Q: The target is cystatin-B from Percomorphaceae.

Target sequence: MDSKFGGWSEVEPATDDIQKICDTVKSQVEGKTNRTYEEFKAVAYRKQVVSGMNYLIKVHVGGSDCLHIYVYQSPLQAGKTETKLKRVEQHKDEDPLDPILPYQ

Starting minibinder: ELVFESRERIELPGGRTATLTLVIERLADDDPQYTVAIRRGDRLYVFTVDRAEFDAVVRKVVGRSGPVTVTLDGVEIRFRVLR

Predicted starting complex, target first:
Amino acid sequence: MDSKFGGWSEVEPATDDIQKICDTVKSQVEGKTNRTYEEFKAVAYRKQVVSGMNYLIKVHVGGSDCLHIYVYQSPLQAGKTETKLKRVEQHKDEDPLDPILPYQ
Amino acid sequence: ELVFESRERIELPGGRTATLTLVIERLADDDPQYTVAIRRGDRLYVFTVDRAEFDAVVRKVVGRSGPVTVTLDGVEIRFRVLR
Repeated sequence: MDSKFGGWSEVEPATDDIQKICDTVKSQVEGKTNRTYEEFKAVAYRKQVVSGMNYLIKVHVGGSDCLHIYVYQSPLQAGKTETKLKRVEQHKDEDPLDPILPYQ
Repeated sequence: ELVFESRERIELPGGRTATLTLVIERLADDDPQYTVAIRRGDRLYVFTVDRAEFDAVVRKVVGRSGPVTVTLDGVEIRFRVLR
């Protein structure tokens, strides 16, 4: 149990699997931000075990800009899983990858 | 297909003004998608919510002014609706 952020892991470097998750939701992210991204590189993430997995991913999008995206992935059942984009936040690269809103 | 859109001026804690955008979209024959977005300067926060959460926000915000508390994806957000 990660006592810092209620069930979220510590930050880990992004993997190829995390990049695949980002690629799966990229067009949805673009629709939500009304932007097209040439760079869409997963940098780091946290995970939270639920019935499935929640991911909080830092995605570099060029310059000093990044996104923090929240993605739910359902348990694998009969060879299928659902991947759902839950939240998109615009951030700077230096912003910490924390699972709470900055203005709460 | 855009089914509904409303934009409201709001004031977040700390006195920063922002825009709250409430959107219902339907793509082809899929179920509607409900989105609540907050833009504060160059920061954008976009939440995908269920219908019950969306309807609750609409009732508290559209056509009103003053302090409001909403819950989006389990997160409680306080702000003031501006005229």

A: Every structure and binding outcome here comes from computation rather than measurement.

Q: Does tryptophan in place of the binder's Arg43 make it bind better?

A: No, predicted binding is far worse than for the starting design, our reference. Arg43, on strand 4, hydrogen-bonds to the target's His91. With tryptophan, no reliable complex emerges, perhaps because a bulky ring cannot stand in for a flexible, charged side chain.

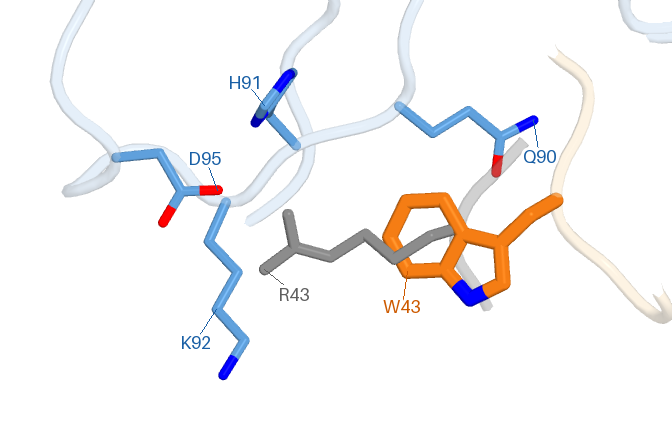
Tryptophan in place of Arg43, near target Gln90, His91, Lys92 and Asp95, with the old side chain gray, the new one orange and target residues blue. Dashes in these pictures mark polar contacts in a single prediction; only those that persist from model to model count as bonds in the text.

Q: Would asparagine in place of Asp73 improve the binder?

A: Probably not; it looks worse. This loop aspartate forms salt bridges with the target's Lys86 and Arg87. Asparagine has a similar shape but no charge, and the binder's placement becomes uncertain, suggesting that this reference relies on that attraction.

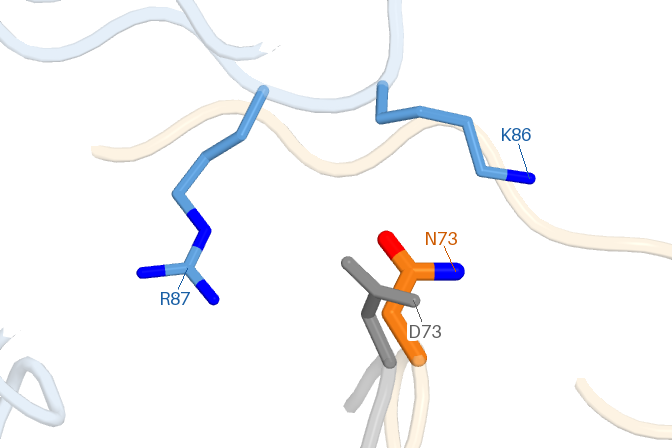
Asparagine in place of Asp73, near target Lys86 and Arg87.

Q: Does proline in place of Ile38 reduce the binder's affinity?

A: Yes, predicted affinity falls sharply. Ile38 has no consistent target contact, so lost contacts don't explain it. Proline lacks a backbone amide hydrogen and may disrupt strand 3, where it sits.

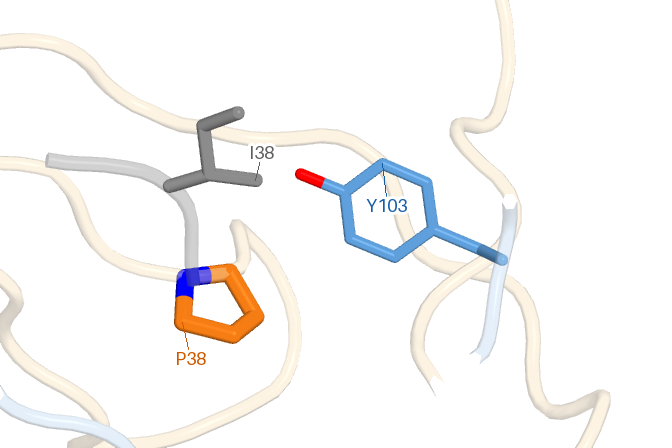
Proline in place of Ile38, overlaid on the reference pose near target Tyr103.

Q: Tighter or looser with serine in place of the binder's Leu44 and glutamine in place of Phe47?

A: Much looser, by prediction. On strand 4, Leu44 rests against target Gln90 and pairs with its backbone, while Phe47 lies against target Arg87 and Leu101. The variant has no convincing fit. Both swaps remove nonpolar surface, so either could be responsible.

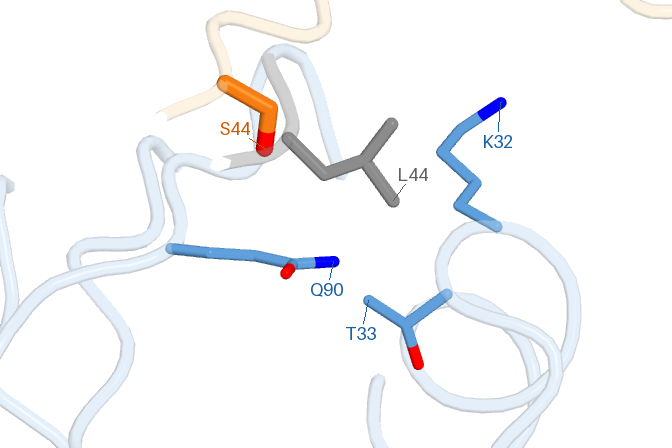
Serine in place of Leu44, near target Lys32, Thr33 and Gln90.

Q: Better, worse or tie for a binder with tyrosine in place of Pro13 and glutamate in place of Val46?

A: Far worse, as modelled. Pro13, in a loop, only grazes target Tyr103. Val46 touches target Lys32 and bonds to the backbone of target Val88. Glutamate might be too buried there to profit from the lysine, but the complex is uncertain and neither swap is isolated.

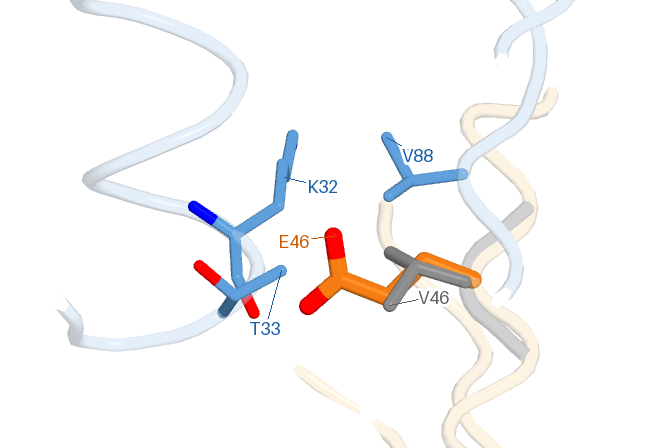
Glutamate in place of Val46, overlaid on the reference pose near target Lys32, Thr33 and Val88.

Q: Does the binder do better with leucine in place of Val46 and tyrosine in place of Ile77?

A: No, computed binding is far worse, with no dependable arrangement. In the reference, Val46 meets target Lys32, and Ile77, on strand 6, nestles against target Leu101 and Tyr103. Both replacements are larger, so crowding is possible.

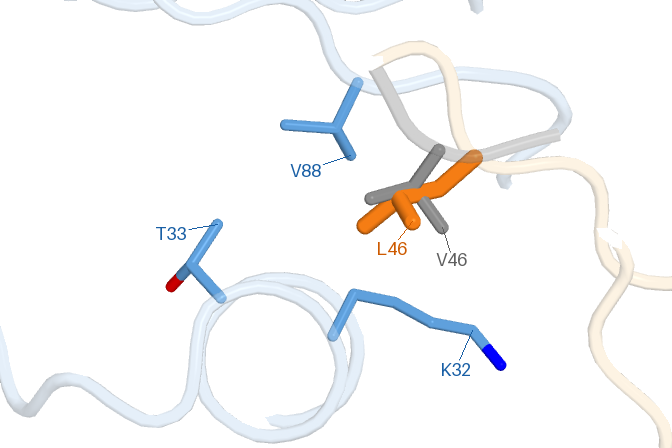
Leucine in place of Val46, near target Lys32, Thr33 and Val88.

Q: Would arginine in place of Leu44 and tyrosine in place of Phe47 improve the binder?

A: Probably not; it looks far worse. One swap puts a charge beside target Gln90, and the other adds a hydroxyl to the ring touching target Arg87 and Leu101. The docking becomes doubtful, possibly because polar groups are costly to bury.

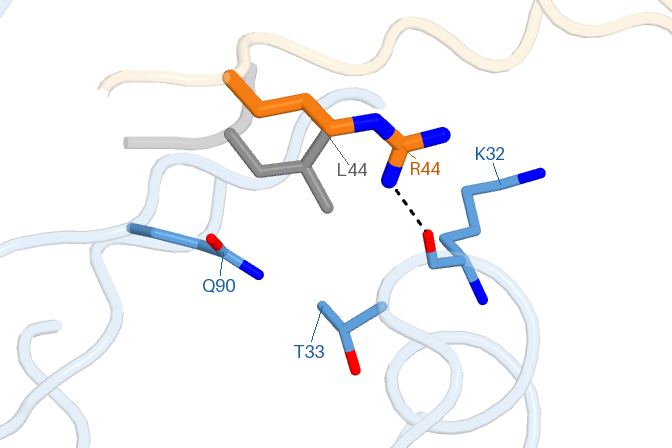
Arginine in place of Leu44, near target Lys32, Thr33 and Gln90.

Q: Does glutamate in place of Tyr45 reduce the binder's affinity?

A: Yes, a large drop is expected. Tyr45, on strand 4, lies against target Glu89 and Pro102. The new contacts are unclear, but glutamate gives up the ring's broad surface and may also repel Glu89.

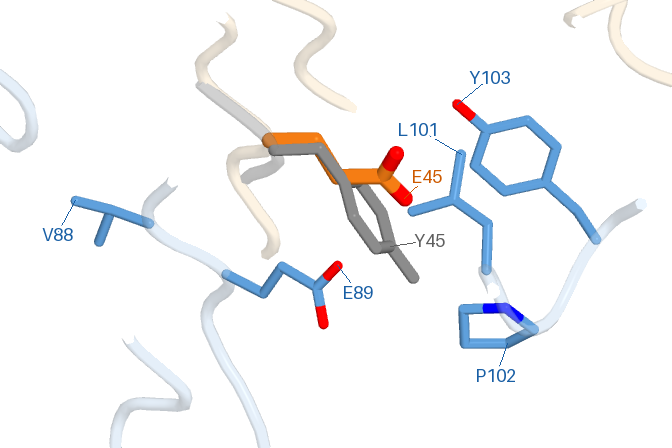
Glutamate in place of Tyr45, overlaid on the reference pose near target Val88, Glu89, Leu101, Pro102 and Tyr103.

Q: Tighter or looser with asparagine in place of the binder's Arg43 and threonine in place of Leu44?

A: Much looser in the prediction, which settles on no clear complex. Asparagine may be too short to reach target His91 as arginine does, and threonine may cover target Gln90 less well than leucine. Their effects can't be separated.

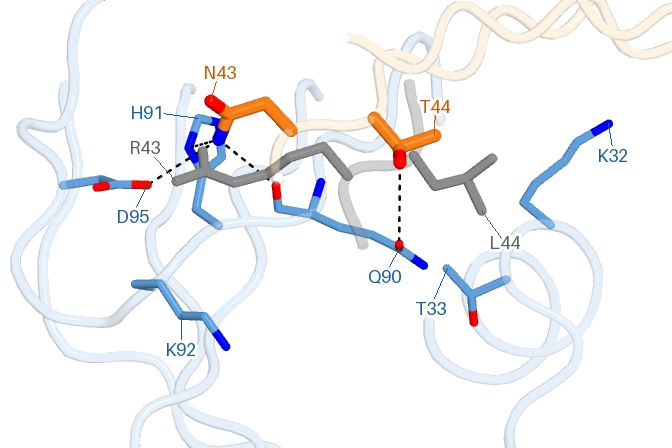
Asparagine in place of Arg43 and threonine in place of Leu44, near target Lys32, Thr33, Gln90, His91, Lys92 and Asp95.

Q: Better, worse or tie for leucine in place of the binder's Val46 alone?

A: A predicted tie, so the reference keeps valine. Leucine preserves the contact with target Lys32 and the backbone bond to target Val88, adding packing against Val88 without evident benefit. The earlier loss with leucine therefore points to tyrosine at binder position 77, alone or in combination.

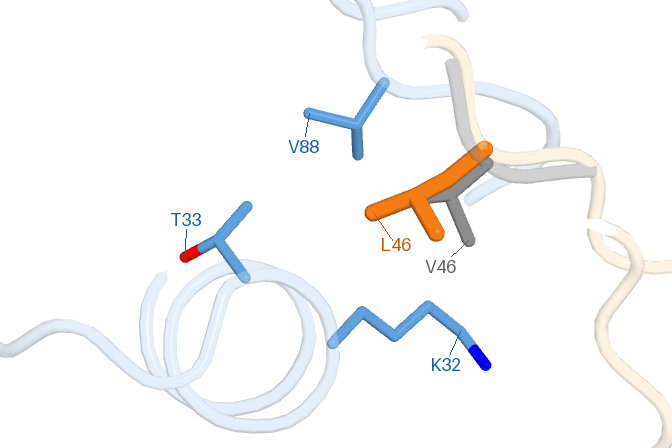
Leucine in place of Val46, near target Lys32, Thr33 and Val88.

Q: Would proline in place of Asp73 improve the binder?

A: Probably not; it looks worse, and its position on the target is unresolved. Like asparagine, proline cannot form the salt bridges to target Lys86 and Arg87, making lost charge a plausible shared cause.

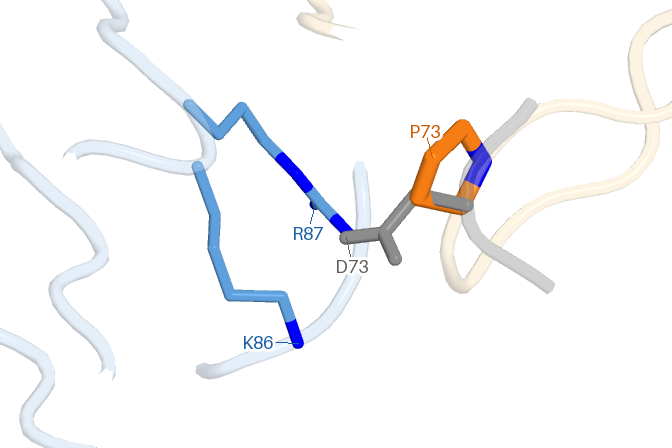
Proline in place of Asp73, overlaid on the reference pose near target Lys86 and Arg87.

Q: Do leucine in place of Arg40 and glutamine in place of Arg43 reduce the binder's affinity?

A: Yes, modelled affinity drops steeply, leaving no trustworthy contacts. Arg40, on strand 3, only brushes target Tyr103, whereas Arg43 bonds to target His91. Each variant lacking Arg43 fares badly, which casts suspicion on that swap without clearing the other.

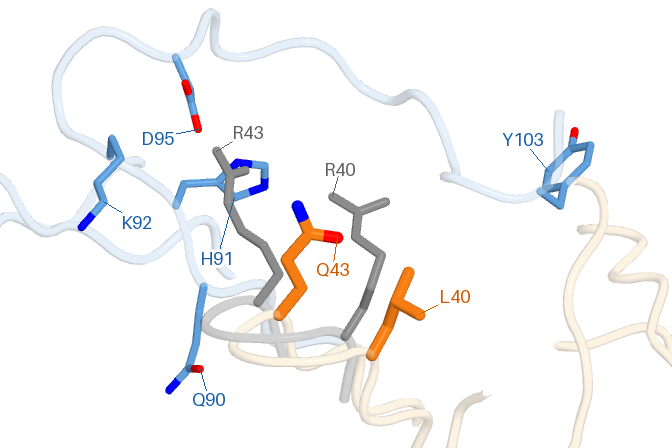
Leucine in place of Arg40 and glutamine in place of Arg43, near target Gln90, His91, Lys92, Asp95 and Tyr103.

Q: Tighter or looser with isoleucine in place of the binder's Thr35?

A: Much looser, as computed. Thr35, on strand 3, hydrogen-bonds to target Lys32. Isoleucine suits a strand but has no hydroxyl, so the uncertain complex may reflect a lysine deprived of a polar partner.

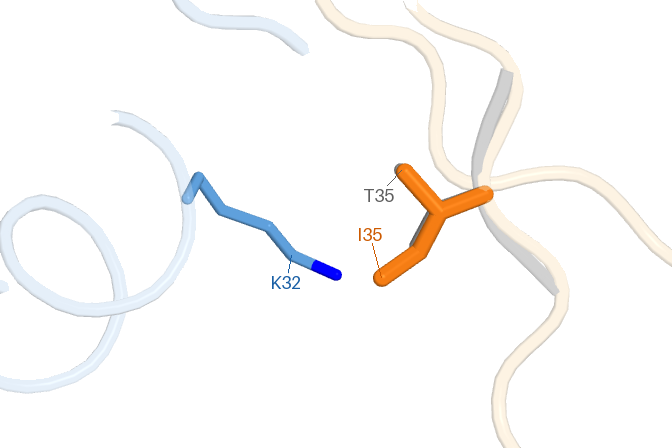
Isoleucine in place of Thr35, overlaid on the reference pose near target Lys32.

Q: Better, worse or tie for alanine in place of the binder's Phe47?

A: Far worse by prediction, with no well-defined docking. A methyl group can hardly span target Arg87 and Leu101 as the ring does, which suggests that this space needs filling.

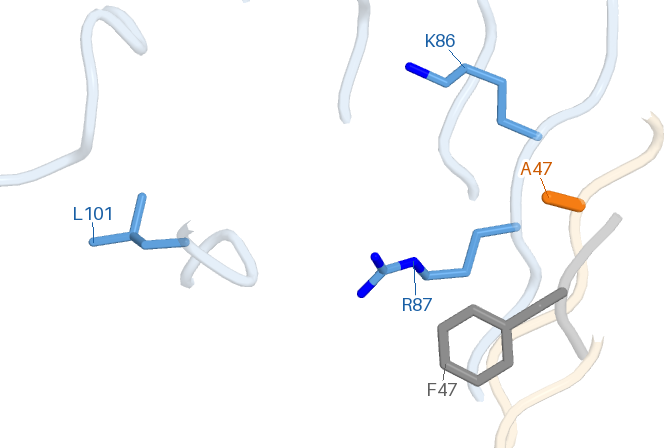
Alanine in place of Phe47, near target Lys86, Arg87 and Leu101.

Q: Does aspartate in place of the binder's Arg40 make it bind better?

A: Yes, predicted binding goes up, and this variant becomes the reference. Where arginine only skims target Tyr103, aspartate hydrogen-bonds to it and packs against it. The binder's Ile38 now meets that tyrosine too. A short hydrogen-bond acceptor may let the ring settle closer to strand 3.

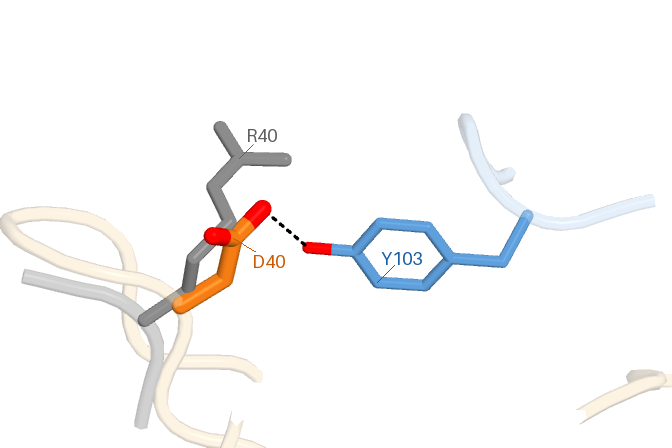
Aspartate in place of Arg40, near target Tyr103.

Q: Would aspartate in place of Gln33 and asparagine in place of Asp73 improve this binder?

A: Probably, yes, and both swaps join Asp40 in the reference. On strand 3, position 33 trades a hydrogen bond to target Lys32 for a salt bridge. Position 73 gives up its salt bridges and hydrogen-bonds to the backbone of target Lys86. Since asparagine alone hurts the starting design, Asp33 is the likelier source of the gain, though neither swap is isolated in this background.

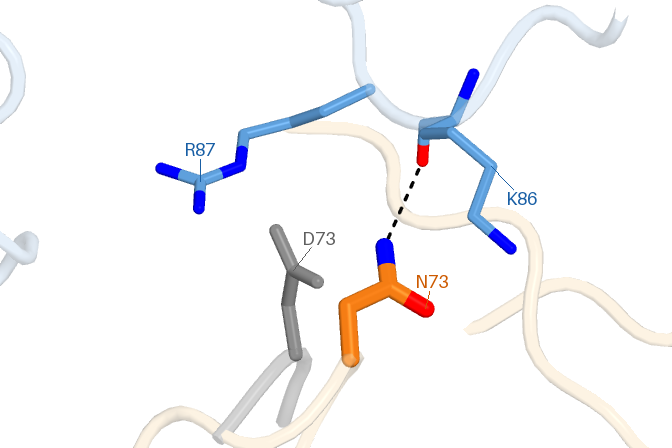
Asparagine in place of Asp73, near target Lys86 and Arg87.

Q: Do tryptophan in place of Ile38 and tyrosine in place of Asn73 reduce the binder's affinity?

A: Yes, expected affinity falls far below that of the reference, which stays. Ile38 supports target Tyr103, and Asn73 bonds to the backbone of target Lys86. A large ring could crowd either site, but the complex is too uncertain to say which.

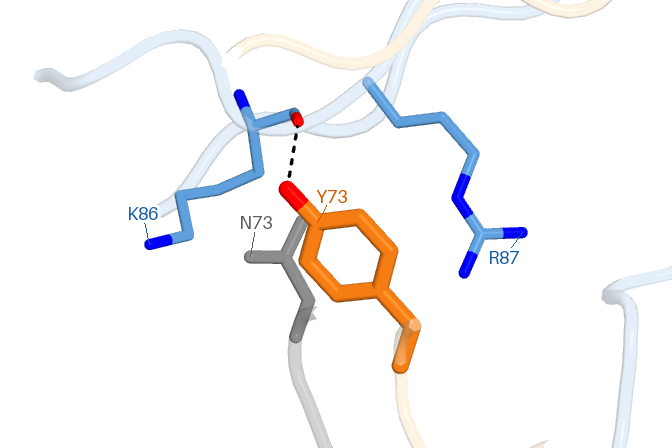
Tyrosine in place of Asn73, near target Lys86 and Arg87.

Q: Tighter or looser with tryptophan in place of the binder's Phe47 and isoleucine in place of Thr48?

A: Much tighter, by prediction, and both swaps are kept. In the reference, Phe47 rests only on target Arg87; tryptophan also reaches Leu101 and Pro102. Isoleucine retains threonine's backbone bond and packing with target Lys86, and adds target Lys32 and Leu85. Elsewhere, binder Glu25 gains a salt bridge to Lys32, while binder Arg43 and Asn73 lose their hydrogen bonds to target His91 and Lys86, respectively. Broader nonpolar contact plausibly outweighs those losses, though neither swap can take sole credit.

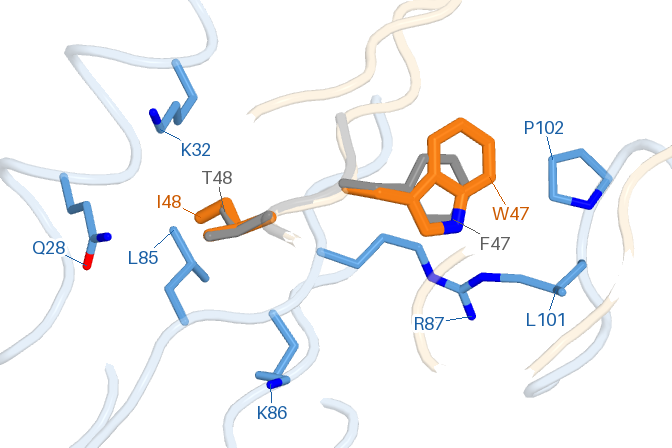
Tryptophan in place of Phe47 and isoleucine in place of Thr48, near target Gln28, Lys32, Leu85, Lys86, Arg87, Leu101 and Pro102.

Q: Which design comes out best overall?

A: The one carrying Asp33, Asp40, Trp47, Ile48 and Asn73. It has a confidently modelled interface and is predicted to bind far better than the start.

Its sequence: ELVFESRERIELPGGRTATLTLVIERLADDDPDYTVAIRDGDRLYVWIVDRAEFDAVVRKVVGRSGPVTVTLNGVEIRFRVLR

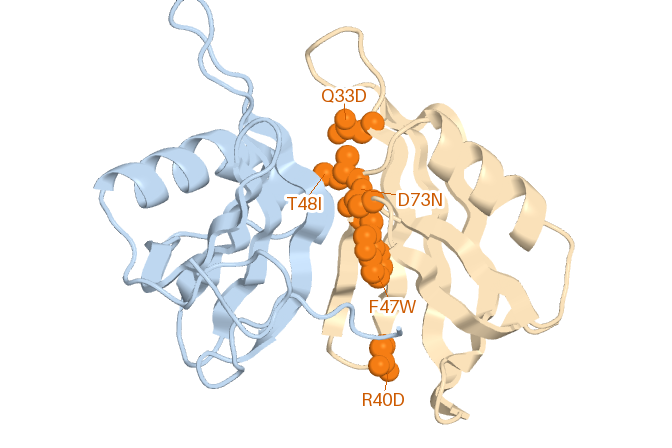
The whole final complex, with the target pale blue, the binder pale orange and side chains that differ from the start as orange spheres.

Q: What does this target want from a binder?

A: The predictions favor a paired strand, with binder residues 44, 46 and 48 making backbone hydrogen bonds to target Gln90, Val88 and Lys86. Its side chains are best nonpolar or aromatic: leucine at 44, tyrosine at 45, valine or leucine at 46, and tryptophan at 47 together with isoleucine at 48.

They also favor enclosing the target's tail, Leu101 to Gln104, with the binder's Leu12, Ile38, Tyr45, Trp47, Val75 and Ile77, while binder Asp40 hydrogen-bonds to target Tyr103. Target Lys32 is best met by acidic and polar partners, here Glu25, Asp33 and Thr35. Arginine is preferred at binder position 43, where it ends up in a salt bridge with target Asp95.

In the binder, the predictions argue against proline at 38 or 73, a nonpolar residue at 35, an acid at 45, a small side chain at 47 and probably tyrosine at 77. Giving up the charge at 73 is unfavorable alone, but appears tolerable alongside aspartates at 33 and 40.